Side-chain swaps in a minibinder against a PadR family regulator

The site on this PadR family transcriptional regulator from Actinomycetes posed a mixed chemical problem. Tryptophan, proline and valine offered nonpolar surface, while nearby arginines, serines and loop backbone needed either water or polar partners. A 69-residue helical minibinder had to accommodate both. All structures and effects on binding described here were computed, and none was tested by experiment.

Target sequence: MPSLSLAEWIVLTLVDEAPTHGFAVAALTGDGGTVGRVWHVPRPVVYRSLDRLGAFELVRVEATEAGSRGPQRSILTTTPAGAGAVSDWLGRPVEHVRDLRSEFLVKLALLDRRGRGTADLVARQREVVAPLGRALERRQATASGFDRVLAAWRSENVLAALRFLDAVDTHS

Starting binder sequence: MDKYLKYLSSKDDIELIKYYLDAWDDNGDESSLELLKDFVKEKLTKKGVSKEEAREVAEYLKKFVKENF

Predicted complex (target, then binder):
Amino acid sequence: MPSLSLAEWIVLTLVDEAPTHGFAVAALTGDGGTVGRVWHVPRPVVYRSLDRLGAFELVRVEATEAGSRGPQRSILTTTPAGAGAVSDWLGRPVEHVRDLRSEFLVKLALLDRRGRGTADLVARQREVVAPLGRALERRQATASGFDRVLAAWRSENVLAALRFLDAVDTHS
Amino acid sequence: MDKYLKYLSSKDDIELIKYYLDAWDDNGDESSLELLKDFVKEKLTKKGVSKEEAREVAEYLKKFVKENF
Repeated sequence: MPSLSLAEWIVLTLVDEAPTHGFAVAALTGDGGTVGRVWHVPRPVVYRSLDRLGAFELVRVEATEAGSRGPQRSILTTTPAGAGAVSDWLGRPVEHVRDLRSEFLVKLALLDRRGRGTADLVARQREVVAPLGRALERRQATASGFDRVLAAWRSENVLAALRFLDAVDTHS
Repeated sequence: MDKYLKYLSSKDDIELIKYYLDAWDDNGDESSLELLKDFVKEKLTKKGVSKEEAREVAEYLKKFVKENF
């Protein structure tokens, strides 16, 4: 399974929802789109992502429509490998607290579009974040001077992440 | 290096380059820097630059971006 960028994961997940066209995906990830308000992916990046996903055999052309007044349109869908990758990715927590504002938030938005609950993902995400807090507490216990300020900063970032995960649970 | 920049000047090219730079710089998306490198290599190769030279230019741009962003 190749390493995909966040844009490629988003595009793959949107294609997996139902057979679609590249321009429909770009509308969702662009300005004013339901996904683009969380993570903007411009049209040329969407099309490059589709080309790469096709080359990786995660997306395929299901049918080709003749445009009545425009260019031929390809109807795209996921392959079995693509669909499996989406299912695994949507359930996978992010490894770093900094990725909560990007990849994790996008996963929540994509799950919401699919009408899926987020409780399992949030629980797995907490299992990743909570140990980071404990490790920082141990380091804080031996820190002095500026190192203690730095440890406090990192600890506050982990606490904010845990509060965010609580907020997602409360409103889900 | 500057002589190759003319091949990357279309509106779509600029928008794609800006996206990958922003994704790497602002959000830590390491895959976007590799994608930028691959895009530059492919574009130069399509313009007739040798594969070896296109690879070297793409690697230089990747290093330049990492060092300055």

At the start, the binder's second helix lay against target residues including Trp39, Pro42, Pro44 and Val45, while its third helix met Ser5, Arg48 and Arg52. Each trial made one swap in the best design so far, called the reference, and was compared with it.

The first trial was N27W, in the second helix, where binder Asn27 rested against target Trp39 and hydrogen-bonded to Arg101. The variant was predicted to bind more weakly. It could not be placed reliably on the target, but the indole may have been too bulky and a poor substitute for the amide as a polar partner.

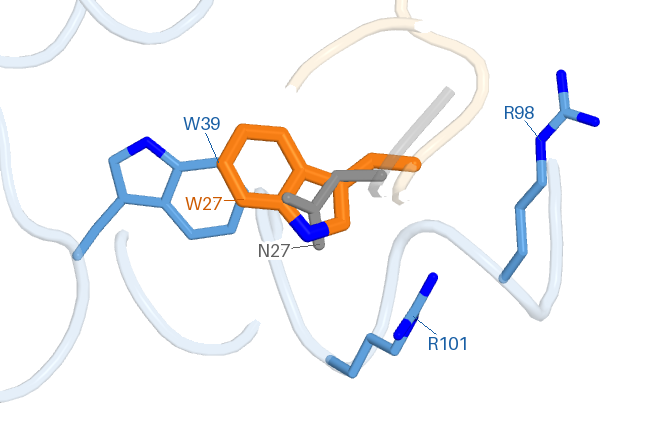
N27W with target Trp39, Arg98 and Arg101, showing the old side chain in gray, the new one in orange and target residues in blue. Throughout, dashed lines are the polar contacts of just the one model drawn; the discussion ignores those that don't recur across predictions.

K51E reversed a charge in the fourth helix, where binder Lys51 had no lasting contact with the target. Predicted affinity was essentially unchanged, and the swap was not kept. Glutamate found no steady partner either, as would be expected outside the interface.

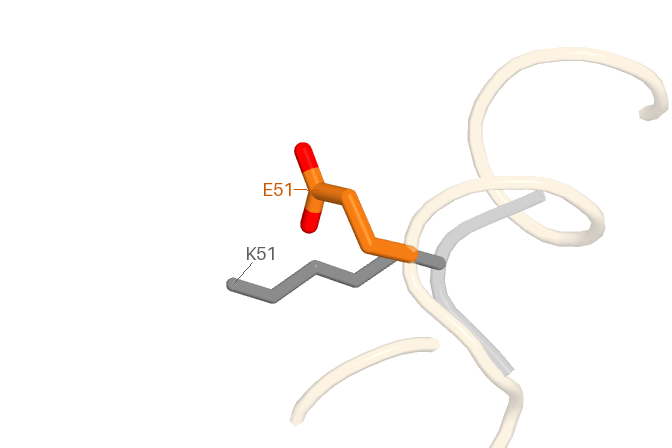
K51E, with no target residue near enough to be drawn.

Y20Q replaced binder Tyr20, a second-helix residue that leaned on target Arg48. Predicted binding was weaker, and the model gave no dependable arrangement of the complex. An aromatic ring offers arginine a broad face to lie against, which a flexible glutamine probably could not reproduce.

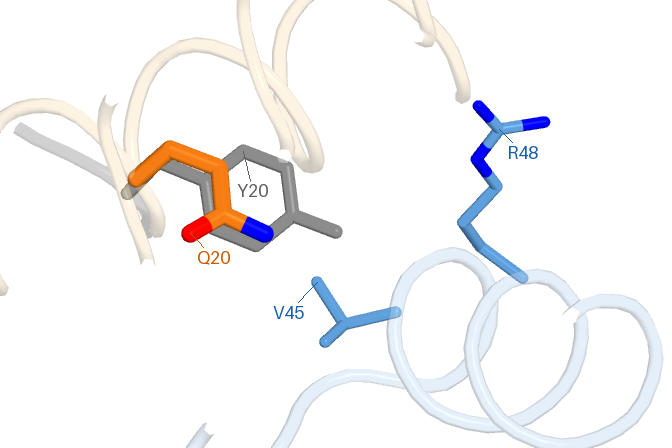
Y20Q with target Val45 and Arg48.

E15D shortened binder Glu15, which touched target Pro44 from the same helix. The swap made little difference to predicted binding and was set aside. Asp15 only grazed target Pro42 and Pro44, and binder Asn27 lost its hydrogen bond to target Arg101. That bond therefore seemed dispensable, making bulk the likelier problem with N27W.

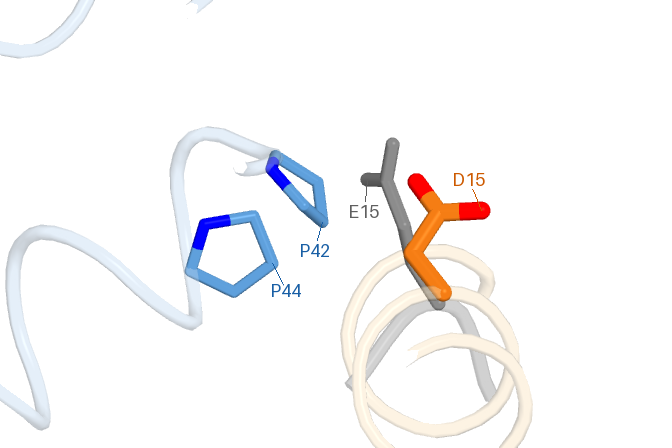
E15D with target Pro42 and Pro44.

Next door, binder Leu16 sat against target Val45 and Arg48, and L16H exchanged it for histidine. Predicted affinity was much lower, and the starting design remained the reference. No trustworthy bound structure emerged. A flat, polar imidazole was plausibly a poor match for the valine and the hydrocarbon stem of the arginine.

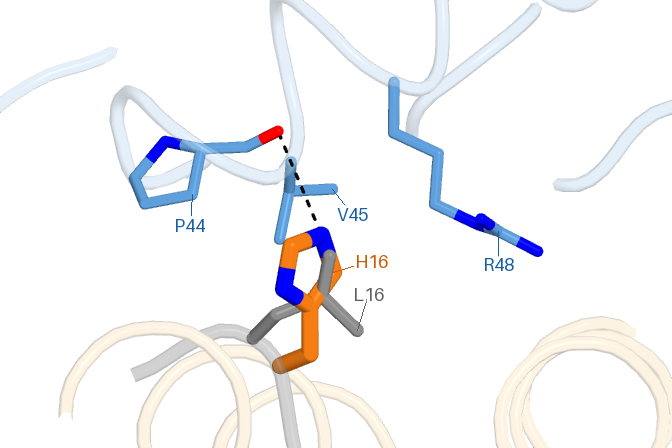
L16H with target Pro44, Val45 and Arg48.

In the third helix, S31T added a methyl group to binder Ser31, which contacted target Ser5. This variant was predicted to bind much more tightly and became the reference. Thr31 fitted against target Leu4 and Ser5 and hydrogen-bonded to Ser3. Binder Asp29 also gained contact with target Ser5 and a hydrogen bond to the backbone of Leu6. Threonine keeps a hydroxyl while adding nonpolar surface and restricting rotation, which may have seated this part of the binder more closely.

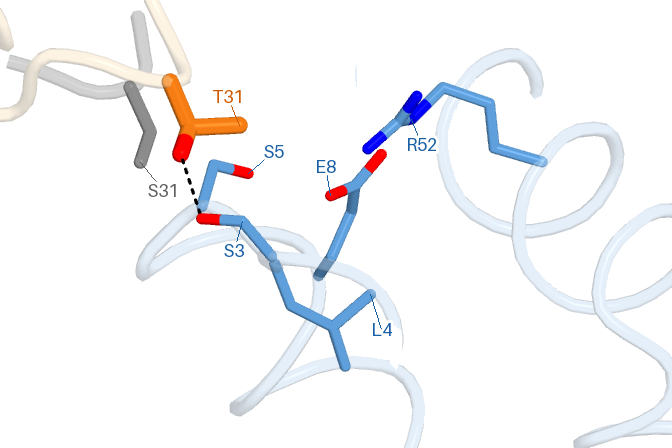
S31T with target Ser3, Leu4, Ser5, Glu8 and Arg52.

Farther along that helix, F39V removed the ring of binder Phe39, which lay against target Arg48. Predicted binding stayed about level, so phenylalanine was retained. Valine still reached Arg48, although binder Glu15 lost contact with target Pro42. A smaller nonpolar group apparently sufficed here.

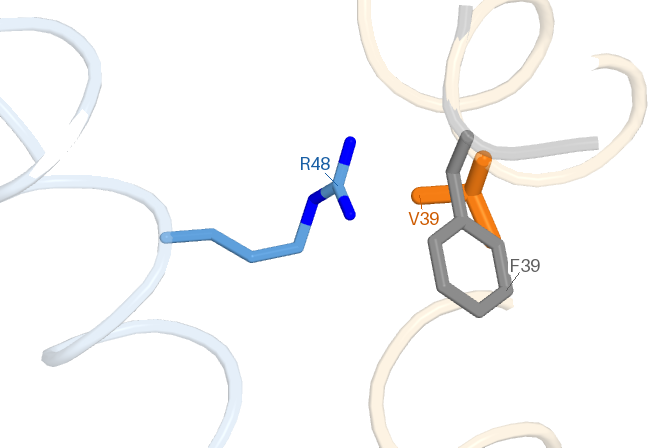
F39V with target Arg48.

L35D put a carboxylate in place of binder Leu35, a third-helix residue resting on target Arg52. The swap was predicted to weaken binding greatly, and the binder's placement became uncertain. Although aspartate can pair with arginine, it is short, costly to strip of water and less favorable in a helix. Those penalties and the loss of nonpolar packing probably outweighed any charge attraction.

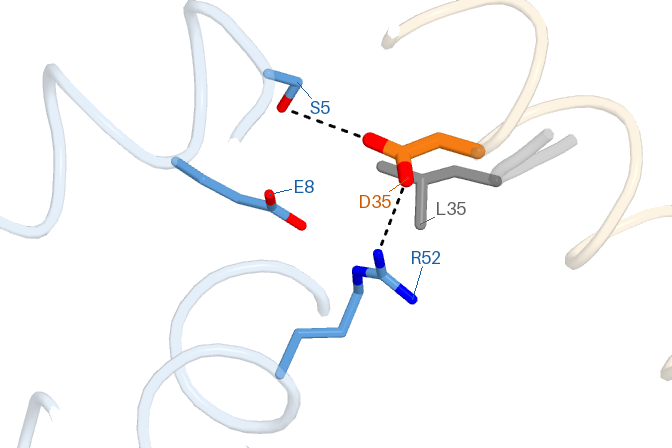
L35D with target Ser5, Glu8 and Arg52.

S32T enlarged binder Ser32, which only brushed target Ser5 from the third helix. Predicted affinity was about the same, and the reference stood. Thr32 remained just as marginal. Elsewhere, binder Asp26 gained contact with target Trp39 and a salt bridge to Arg101, and binder Asn27 gained a backbone hydrogen bond to target Arg98. Binder Glu15, Tyr20 and Asn27 lost their packing against target Pro42, Arg48 and Trp39, respectively, so gains and losses may have cancelled.

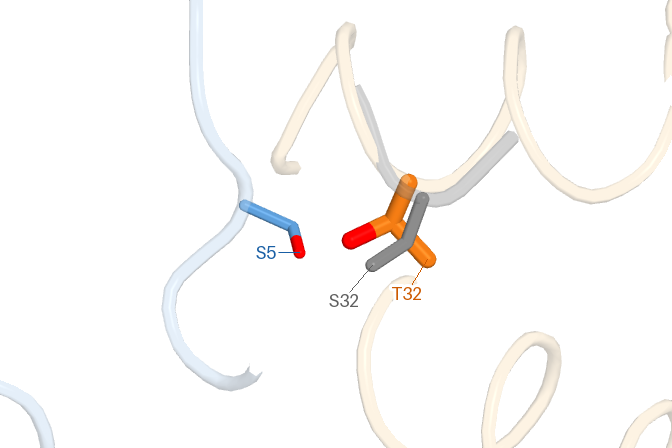
S32T with target Ser5.

L16V shortened binder Leu16, which in this reference touched target Pro44, Val45 and Arg48. Predicted binding was much stronger, and the swap joined S31T in the reference. Val16 touched the same residues, while binder Tyr19 gained contact with target Val41 and binder Tyr20 lost contact with target Arg48. Taken with the histidine result, this suggested that a compact nonpolar group let the second helix settle better, though the contacts alone did not explain the size of the gain.

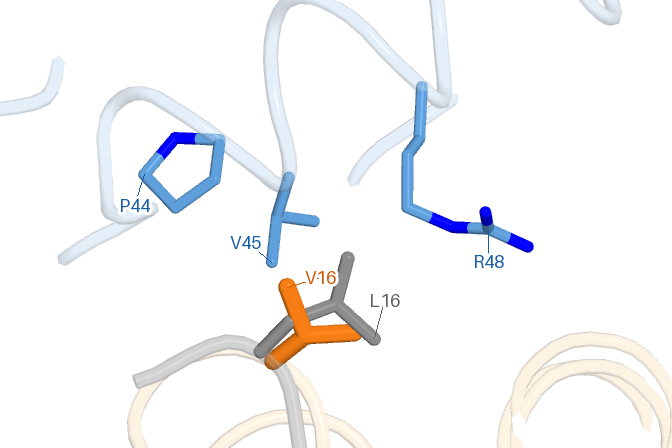
L16V with target Pro44, Val45 and Arg48.

D22R gave the second helix a long cationic side chain in place of binder Asp22, which had no persistent target contact. The swap was predicted to strengthen binding and was carried forward. Arg22 lay against target Trp39 and hydrogen-bonded to the backbone of His40, probably because it could span a gap that aspartate could not. Binder Asp25 gained a backbone hydrogen bond to target Arg98, and binder Asp26 took over from Asn27 against target Trp39. Binder Tyr20 lost contact with target Val45.

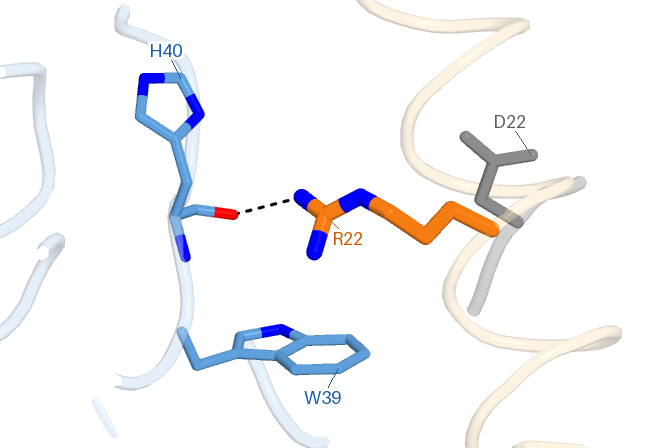
D22R with target Trp39 and His40.

A23I introduced a branched side chain at the adjacent binder Ala23, which made only glancing contact with target Trp39. The variant was predicted to bind far more weakly. Ile23 did press against Trp39, but binder Tyr19 lost its packing against target Trp39 and Val41, and binder Val16 parted from target Arg48. The extra bulk seemed to gain a local contact at the expense of the surrounding fit.

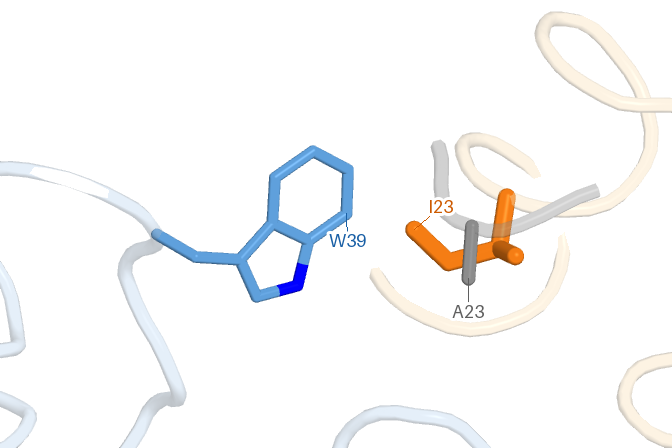
A23I with target Trp39.

In the first helix, D2S removed the charge of binder Asp2, which had no regular partner on the target. There was no appreciable change in predicted affinity, and aspartate stayed. Serine likewise made no steady contact, consistent with a position away from the binding face.

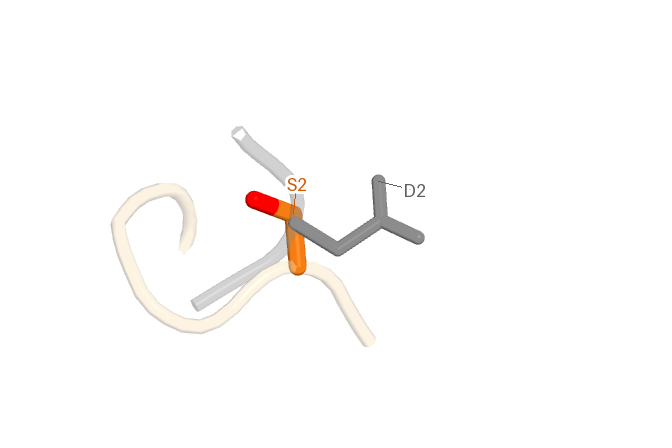
D2S, with no target residue close enough to show.

A23F placed an aromatic ring at binder Ala23, whose contact with target Trp39 was slight. Predicted affinity was far lower, and no reliable binding geometry was found. As with isoleucine, the likely explanation was a lack of room, whatever the potential for stacking with the tryptophan.

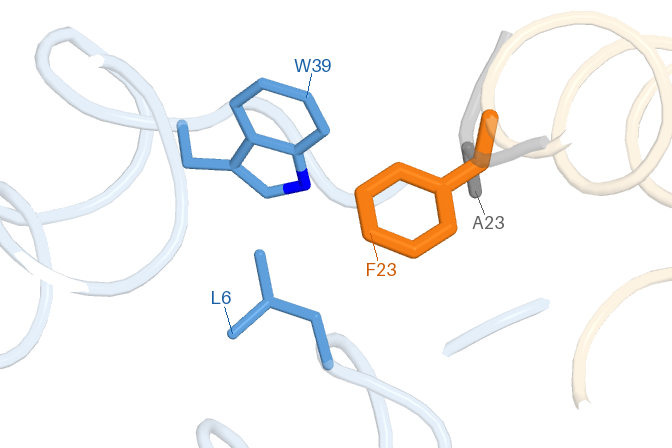
A23F with target Leu6 and Trp39.

D12P replaced binder Asp12, which met target Pro44 near the start of the second helix. Predicted binding was little changed, and the swap was not adopted. Pro12 only skimmed Pro44, suggesting that the contact contributed little. Proline is also often tolerated in a helix's first turn, where its missing amide hydrogen is not needed.

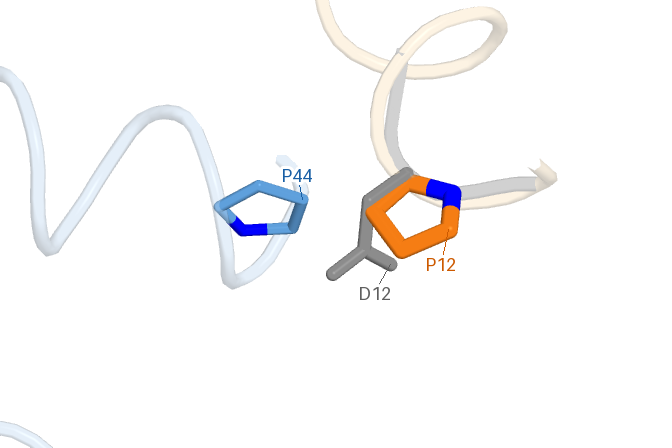
D12P with target Pro44.

The best design of the series carried S31T, L16V and D22R. Its interface was modeled with confidence, and it was predicted to bind much more tightly than the starting design.

Final binder sequence: MDKYLKYLSSKDDIEVIKYYLRAWDDNGDETSLELLKDFVKEKLTKKGVSKEEAREVAEYLKKFVKENF

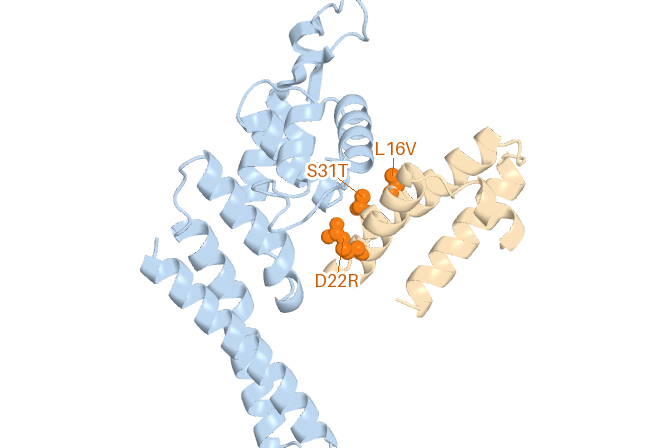
The whole final complex, with the target in pale blue, the binder in pale orange and the side chains changed by L16V, D22R and S31T as orange spheres.

Along the binder's second helix, the predictions favored a compact nonpolar residue at position 16, with valine facing target Pro44, Val45 and Arg48, and a long hydrogen-bond donor at 22, with arginine reaching target Trp39 and the His40 backbone. They preferred a small alanine at 23, tyrosine over glutamine at 20, and asparagine over tryptophan at 27. In the final model, binder Tyr19 spread across target Ala7, Trp39, Val41, Pro42 and Val45, though it was never varied, and binder residues 25 to 27 hydrogen-bonded to target Arg98, Arg101 and Ser102.

Along the third helix, the predictions favored threonine at binder position 31 against target Leu4 and Ser5, and nonpolar leucine at 35 against target Arg52. Either phenylalanine or valine served at 39 beside target Arg48, which also formed a salt bridge with the unvaried binder Glu42. The swaps tried at binder positions 2, 12, 15, 32 and 51 mattered little. The changes to avoid, on these predictions, were bulk at 23 or 27 and polar replacements at 16, 20 or 35, even where an acid seemed a natural partner for a target arginine.